A minibinder against a Bifidobacterium tissieri tail fiber protein

The starting design is a 75-residue minibinder that meets a Bifidobacterium tissieri tail fiber protein through four strands and their loops, mostly covering loops of the target. All structures and changes in binding here are computed, and none has been checked by experiment.

Target, possibly one domain of the protein: MQNRFTEGSLTIRAGWDGQQAWWKRVGNIVFLFGSIRSTYGVNPAAGDPLFDLPVNAAKAENMTCMTNQSWHQVSILASAGSKTVKLVAGESGDWPTGTEIYLSGQYVAV

Starting binder: MSKEKFEKVKKVLLEMADKYDVEVFSESEKGLRLDLKDIPGSGIFVDENDEIHEGKNNSPEVKEYIEKIRKILEQ

The predicted pose of the binder on its target:
Amino acid sequence: MQNRFTEGSLTIRAGWDGQQAWWKRVGNIVFLFGSIRSTYGVNPAAGDPLFDLPVNAAKAENMTCMTNQSWHQVSILASAGSKTVKLVAGESGDWPTGTEIYLSGQYVAV
Amino acid sequence: MSKEKFEKVKKVLLEMADKYDVEVFSESEKGLRLDLKDIPGSGIFVDENDEIHEGKNNSPEVKEYIEKIRKILEQ
Repeated sequence: MQNRFTEGSLTIRAGWDGQQAWWKRVGNIVFLFGSIRSTYGVNPAAGDPLFDLPVNAAKAENMTCMTNQSWHQVSILASAGSKTVKLVAGESGDWPTGTEIYLSGQYVAV
Repeated sequence: MSKEKFEKVKKVLLEMADKYDVEVFSESEKGLRLDLKDIPGSGIFVDENDEIHEGKNNSPEVKEYIEKIRKILEQ
């Protein structure tokens, strides 16, 4: 017996490449997997858009993710009413091209 | 990106912003960005090194704007 689910690749925004970045939906919960890697020098506090969700978040979800930058963490935000996840609440700085964010988290779909 | 190129690129992005629904428009020392709401993953980011980062799902119309920007950057 298998659980019912849907899944797909995340749609990545300009300046980032997906590293097996995908999602899986079970009921109204969507889980995020994989990682994304920057193709530019990033300021983690700048609010840059990262990728689009398959469906809108019902409520704002702040998700904490590890990076390849010396174990630093960043937060990514799924806002209610938008499919675009943005980079927020990171330590301000000049992180190099090739900064990778390991996607970790889930959100409630509308 | 030189001040002259920055202002010319910004003008092109503002023309796009009049035509499409915008998710993000930003200008900073890191560059100029316009991400569109209408088409997931569509947008343009021009970084501080005059490199263009194209969104994954840009329409032919958006790609025409990208070429306009590319010509500005090649001046």

Substitutions are always in the binder, and each variant is built on the running best, initially the starting design.

Val24Ala trims a first-strand side chain that rests on target Pro49. The predicted affinity is severely compromised. The variant has no reliable placement, suggesting that this design depends on the small nonpolar contact.

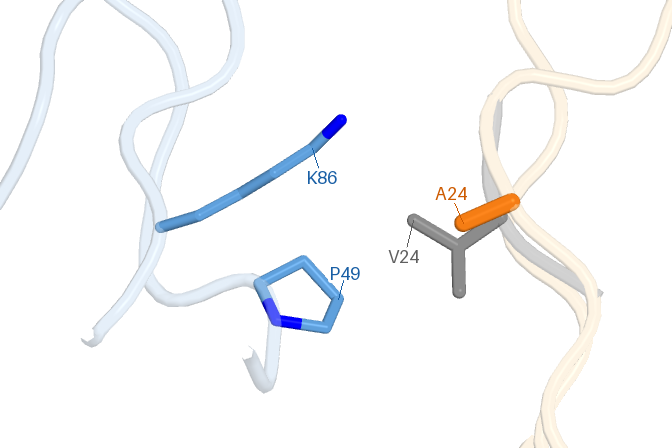
Val24Ala overlaid on the earlier pose near target Pro49 and Lys86, with the old side chain gray, the new one orange and target residues blue. In every panel, a dashed line is a polar contact in that particular model; the discussion ignores those that don't recur across predictions.

Glu23Asp/Arg33Thr shortens two strand residues. Glu23 hydrogen-bonds to target Ser82, lies against Thr84 and forms a salt bridge with Lys86, while Arg33 bonds to the target's Ala14 backbone and touches Pro49. The computed effect on binding is strongly unfavorable. No clear pose emerges, and either shorter side chain may fall short of its partners.

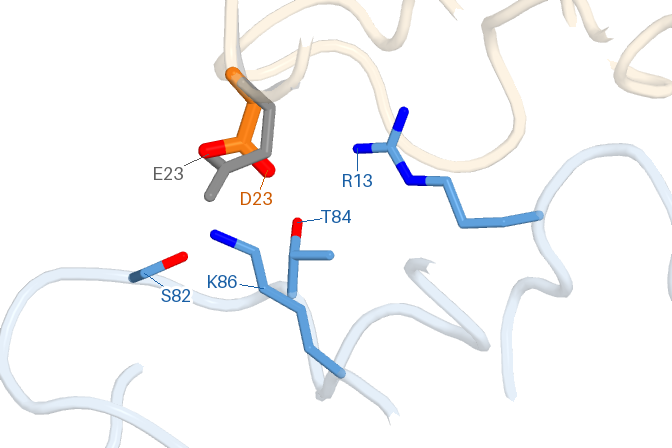
Glu23Asp overlaid on the earlier pose near target Arg13, Ser82, Thr84 and Lys86.

Arg33His/Gly55Arg replaces the same arginine and a loop glycine that grazes target Ala14. Predicted affinity is far lower than for the running best. The placement is uncertain. Histidine lacks arginine's reach, and the loop may lack room for a large side chain.

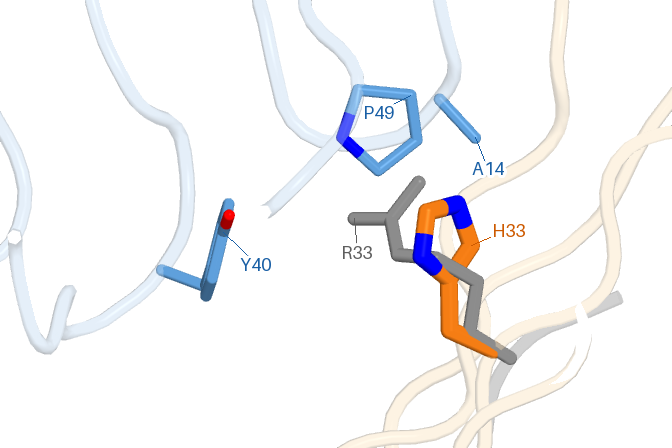
Arg33His overlaid on the earlier pose near target Ala14, Tyr40 and Pro49.

Glu23Asp/Lys30Leu/Lys56Phe alters the partner of target Lys86 and two loop lysines. Lys30 touches target Asn43 and pairs with Asp94, while Lys56 touches target Ile12 and pairs with Asp17. Modelled affinity is badly compromised. No dependable pose results, perhaps because three salt bridges are disturbed at once.

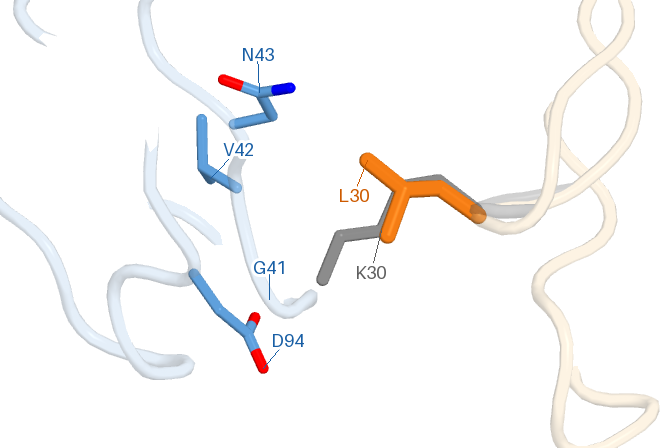
Lys30Leu overlaid on the earlier pose near target Gly41, Val42, Asn43 and Asp94.

Lys71Glu reverses a charge on the second helix, which makes no lasting target contact at this position. The predicted effect on binding is very unfavorable. Glutamate also stays clear of the target, so contacts do not explain the loss.

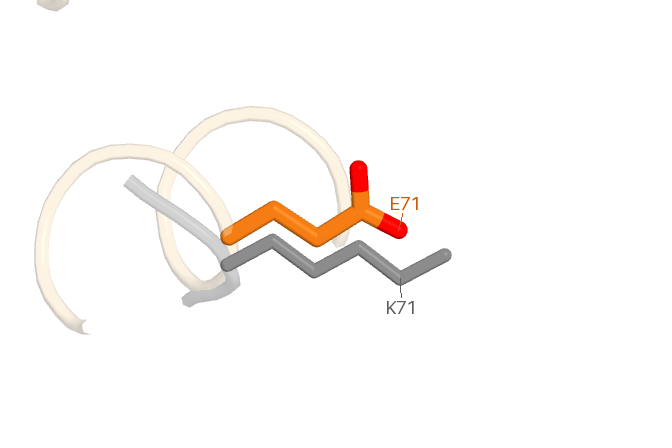
Lys71Glu, with no target residue near enough to draw.

Gly31Val/Lys56Glu changes a second-strand glycine with no persistent target contact and the lysine paired with target Asp17. Computed affinity falls far below that of the running best. The pose is unresolved. Glutamate could repel target Asp17, or valine could strain the binder's fold.

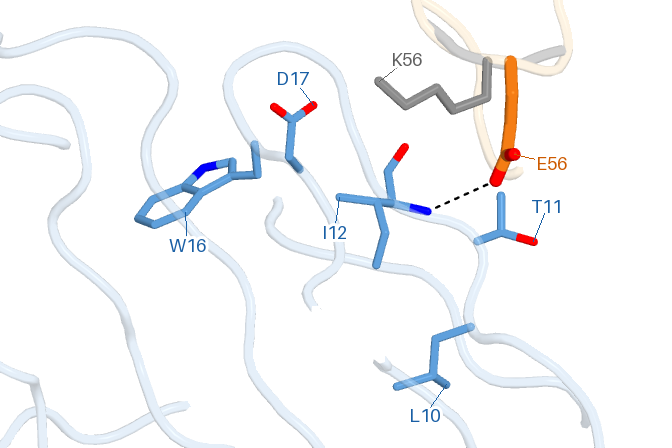
Lys56Glu near target Leu10, Thr11, Ile12, Trp16 and Asp17.

Glu23Lys/Arg33Phe/Asp47Tyr replaces the partners of target Lys86 and Ala14, plus a third-strand aspartate that brushes target Tyr40. The expected affinity is heavily compromised. No convincing placement is found. Plausibly, the new lysine repels target Lys86, and phenylalanine cannot supply arginine's hydrogen bond.

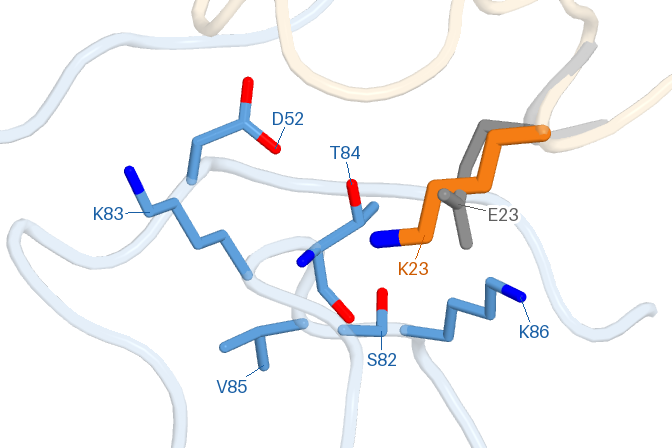
Glu23Lys overlaid on the earlier pose near target Asp52, Ser82, Lys83, Thr84, Val85 and Lys86.

Lys30Arg/Gly41Ala/Ser42Ala changes the partner of target Asp94 and two loop residues, with binder Gly41 making a backbone hydrogen bond to target Asp52 and Ser42 one to target Arg13. The modelled effect on binding is sharply unfavorable. Arg30 keeps the salt bridge, but both backbone bonds disappear. Binder Glu23 trades target Lys86 for Arg13, and binder Val24 leaves target Pro49, suggesting that the interface has shifted.

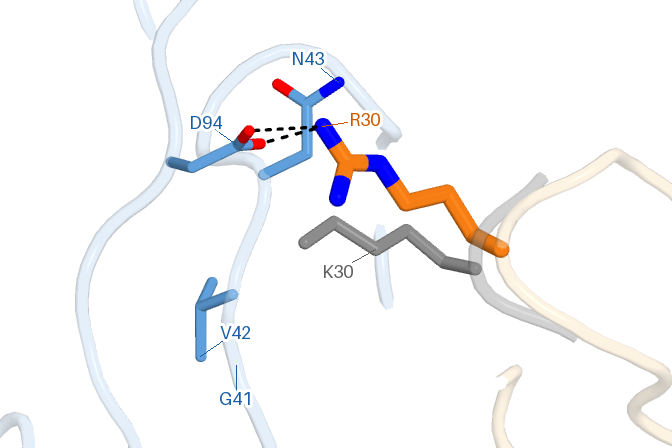
Lys30Arg near target Gly41, Val42, Asn43 and Asp94.

Glu23Ser changes only the glutamate that touches target Ser82, Thr84 and Lys86. Predicted affinity is much lower than for the running best. No settled pose remains, which implies that the length or charge of this glutamate matters in itself.

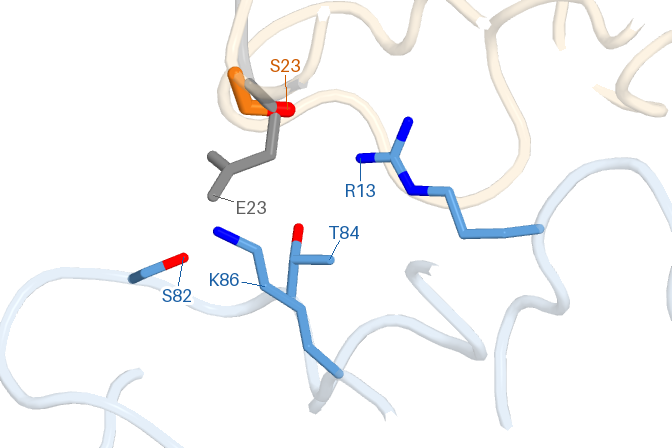
Glu23Ser overlaid on the earlier pose near target Arg13, Ser82, Thr84 and Lys86.

Arg33Asp/Asp35Gly/Pro40Ala replaces the arginine bonded to target Ala14, an aspartate that pairs with target Arg13 and touches Pro49, and a proline resting on target Asp52. Computed affinity is greatly compromised. The binder cannot be placed with confidence, probably because several neighboring contacts go together.

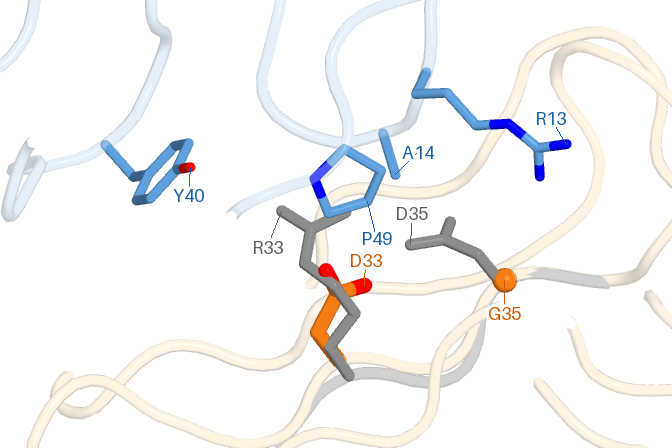
Arg33Asp and Asp35Gly overlaid on the earlier pose near target Arg13, Ala14, Tyr40 and Pro49.

Gly41Thr/Asp47Val changes the glycine bonded to target Asp52 and the aspartate at the edge of target Tyr40. The predicted effect on binding is strongly unfavorable. Thr41 touches target Thr11, but the backbone bonds at binder positions 41 and 42 again vanish. Val47 makes no lasting contact, and binder Lys56 leaves target Ile12. The loop may need a shape that glycine adopts most easily.

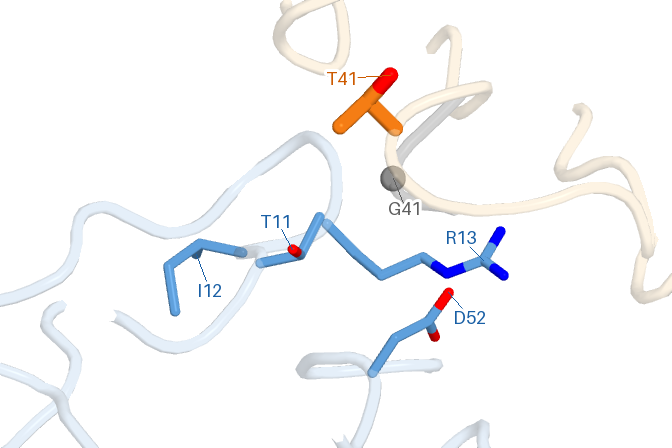
Gly41Thr near target Thr11, Ile12, Arg13 and Asp52.

Phe45Val shrinks a third-strand residue lying against target Tyr40. Predicted affinity is higher, and this variant becomes the running best. Valine touches both Tyr40 and Ala14 of the target. Binder Arg33 gains a salt bridge with target Asp48 and binder Pro40 reaches target Thr11, although binder Asp35 and His53 lose some packing. A compact, branched side chain suits a strand and may let the surfaces settle together better.

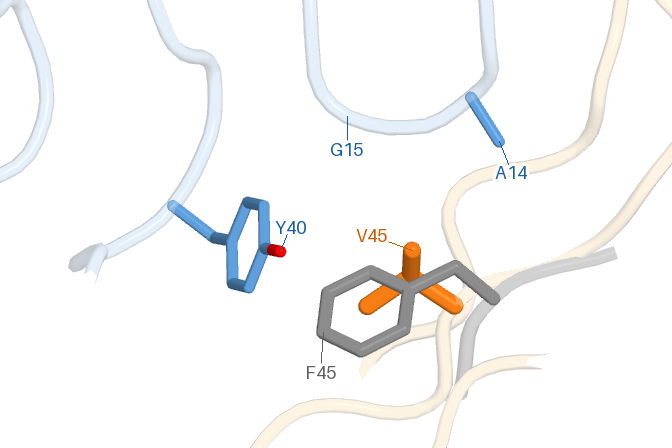
Phe45Val near target Ala14, Gly15 and Tyr40.

Val24Ala/Ser26Arg/Glu29Pro changes the valine now touching target Pro49 and Lys86, a first-strand serine that skims target Asp48, and a loop glutamate close to the like-charged target Asp94. The modelled affinity is improved, and all three are carried forward. Arg26 forms a salt bridge with target Asp48, lies against Ala45, and hydrogen-bonds to the side chain and backbone of Asn43. Pro29 makes no lasting contact but removes a likely repulsion, and Ala24 still touches target Pro49. Since Val24Ala fared badly alone, the other changes, or the earlier Phe45Val, may compensate for it.

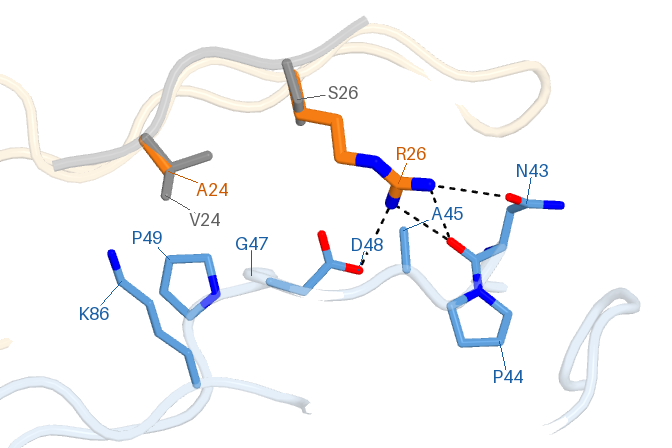
Ser26Arg and Val24Ala near target Asn43, Pro44, Ala45, Gly47, Asp48, Pro49 and Lys86.

Lys56Met/Lys68Arg replaces a lysine that by now only grazes target Ile12 and a second-helix lysine with no steady target contact. The computed effect on binding is favorable, and both join the running best. Met56 lies against target Thr11 and Ile12, and binder Ser28 picks up target Asn43, while Arg68 stays clear. A flexible nonpolar chain plausibly suits this patch, though neither substitution is tested alone.

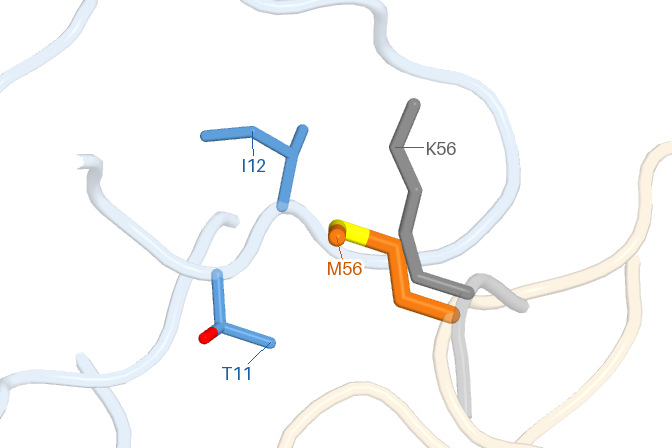
Lys56Met near target Thr11 and Ile12.

Leu36Trp/Gly55Arg enlarges a second-strand leucine whose backbone bonds to target Arg13, and the glycine beside target Ala14. Predicted affinity is far lower than for the running best. No reliable pose is found, and either bulky residue could crowd this region.

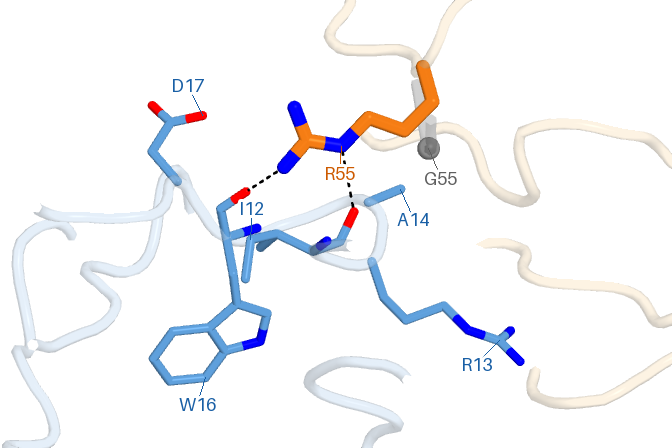
Gly55Arg near target Ile12, Arg13, Ala14, Trp16 and Asp17.

Glu23Gln/Pro40Asp changes the glutamate paired with target Lys86 and the proline lying on target Thr11 and Asp52. The expected affinity is severely compromised. Gln23 bonds to target Thr84 but loses Lys86. Asp40 pairs with target Lys83 yet sits near the like-charged Asp52, and binder Arg26 lets go of target Asn43 and Ala45. The new contacts apparently do not repay these costs.

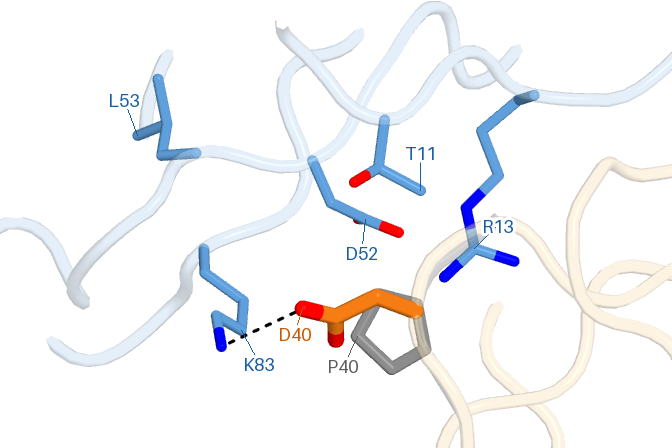
Pro40Asp near target Thr11, Arg13, Asp52, Leu53 and Lys83.

Lys30Arg/Leu36Tyr/Gly43Ile changes the lysine now touching target Gly41, Val42, Asn43 and Asp94, the leucine bonded to target Arg13, and a third-strand glycine just touching target Ala14. The modelled effect on binding is very unfavorable. The placement is uncertain, possibly because the added bulk has nowhere to go.

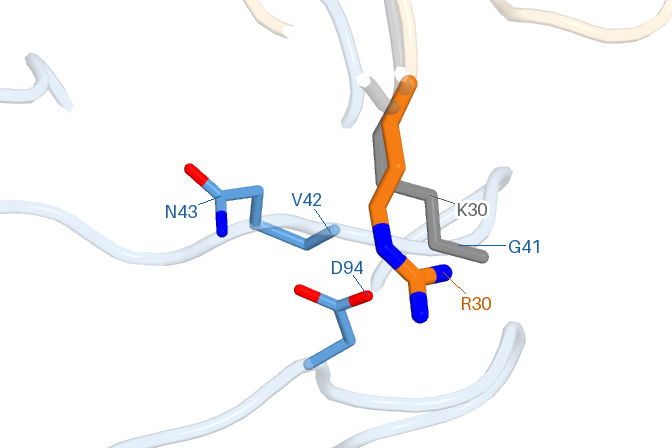
Lys30Arg overlaid on the earlier pose near target Gly41, Val42, Asn43 and Asp94.

Asp47Glu lengthens an aspartate that now rests on target Tyr40. Predicted affinity is lower than for the running best. Glutamate keeps that contact and binder His53 regains target Gly15, so the contacts offer no clear reason.

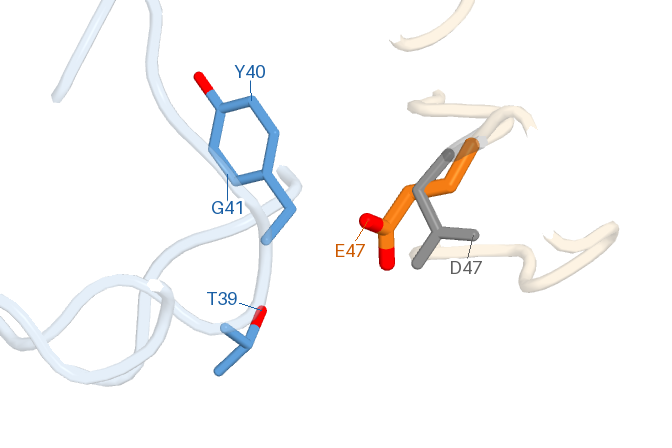
Asp47Glu near target Thr39, Tyr40 and Gly41.

The best design overall carries Val24Ala/Ser26Arg/Glu29Pro/Phe45Val/Lys56Met/Lys68Arg. It is predicted to bind far better than the starting design, with a confidently modelled interface.

Final binder: MSKEKFEKVKKVLLEMADKYDVEAFRESPKGLRLDLKDIPGSGIVVDENDEIHEGMNNSPEVKEYIERIRKILEQ

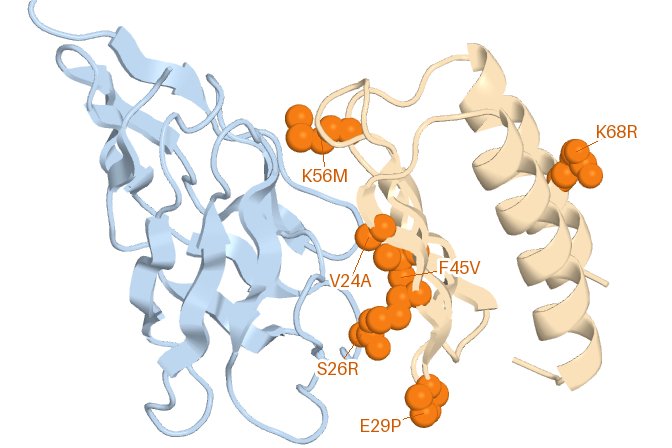
The final complex, with the target pale blue, the binder pale orange and side chains that differ from the start as orange spheres.

The predictions favor a binder that matches this target's scattered charges, with Glu23 against target Lys86, Arg26 against Asp48 and Asn43, Lys30 against Asp94, and Asp35 against Arg13. They also favor keeping the binder's hydrogen bonds from Arg33 to target Ala14 and from His53 to target Thr39, along with the backbone bonds of binder Leu36, Gly41 and Ser42 to target Arg13 and Asp52. Nonpolar contacts do best with modest side chains, namely binder Val45 on target Ala14 and Tyr40, binder Met56 on target Thr11 and Ile12, and binder Pro40 on target Thr11 and Asp52.

The predictions disfavor shortening or neutralizing binder Glu23, replacing Arg33 or Gly41, lengthening Asp47, reversing the charge of Lys71, and adding bulk at binder positions 36, 43 and 55. Acidic side chains beside target Asp52 or Asp94 also look costly, and alanine at binder position 24 fares well only alongside other changes. Much of this rests on combined substitutions, and only the preferences at binder positions 23, 24, 45, 47 and 71 draw on single ones.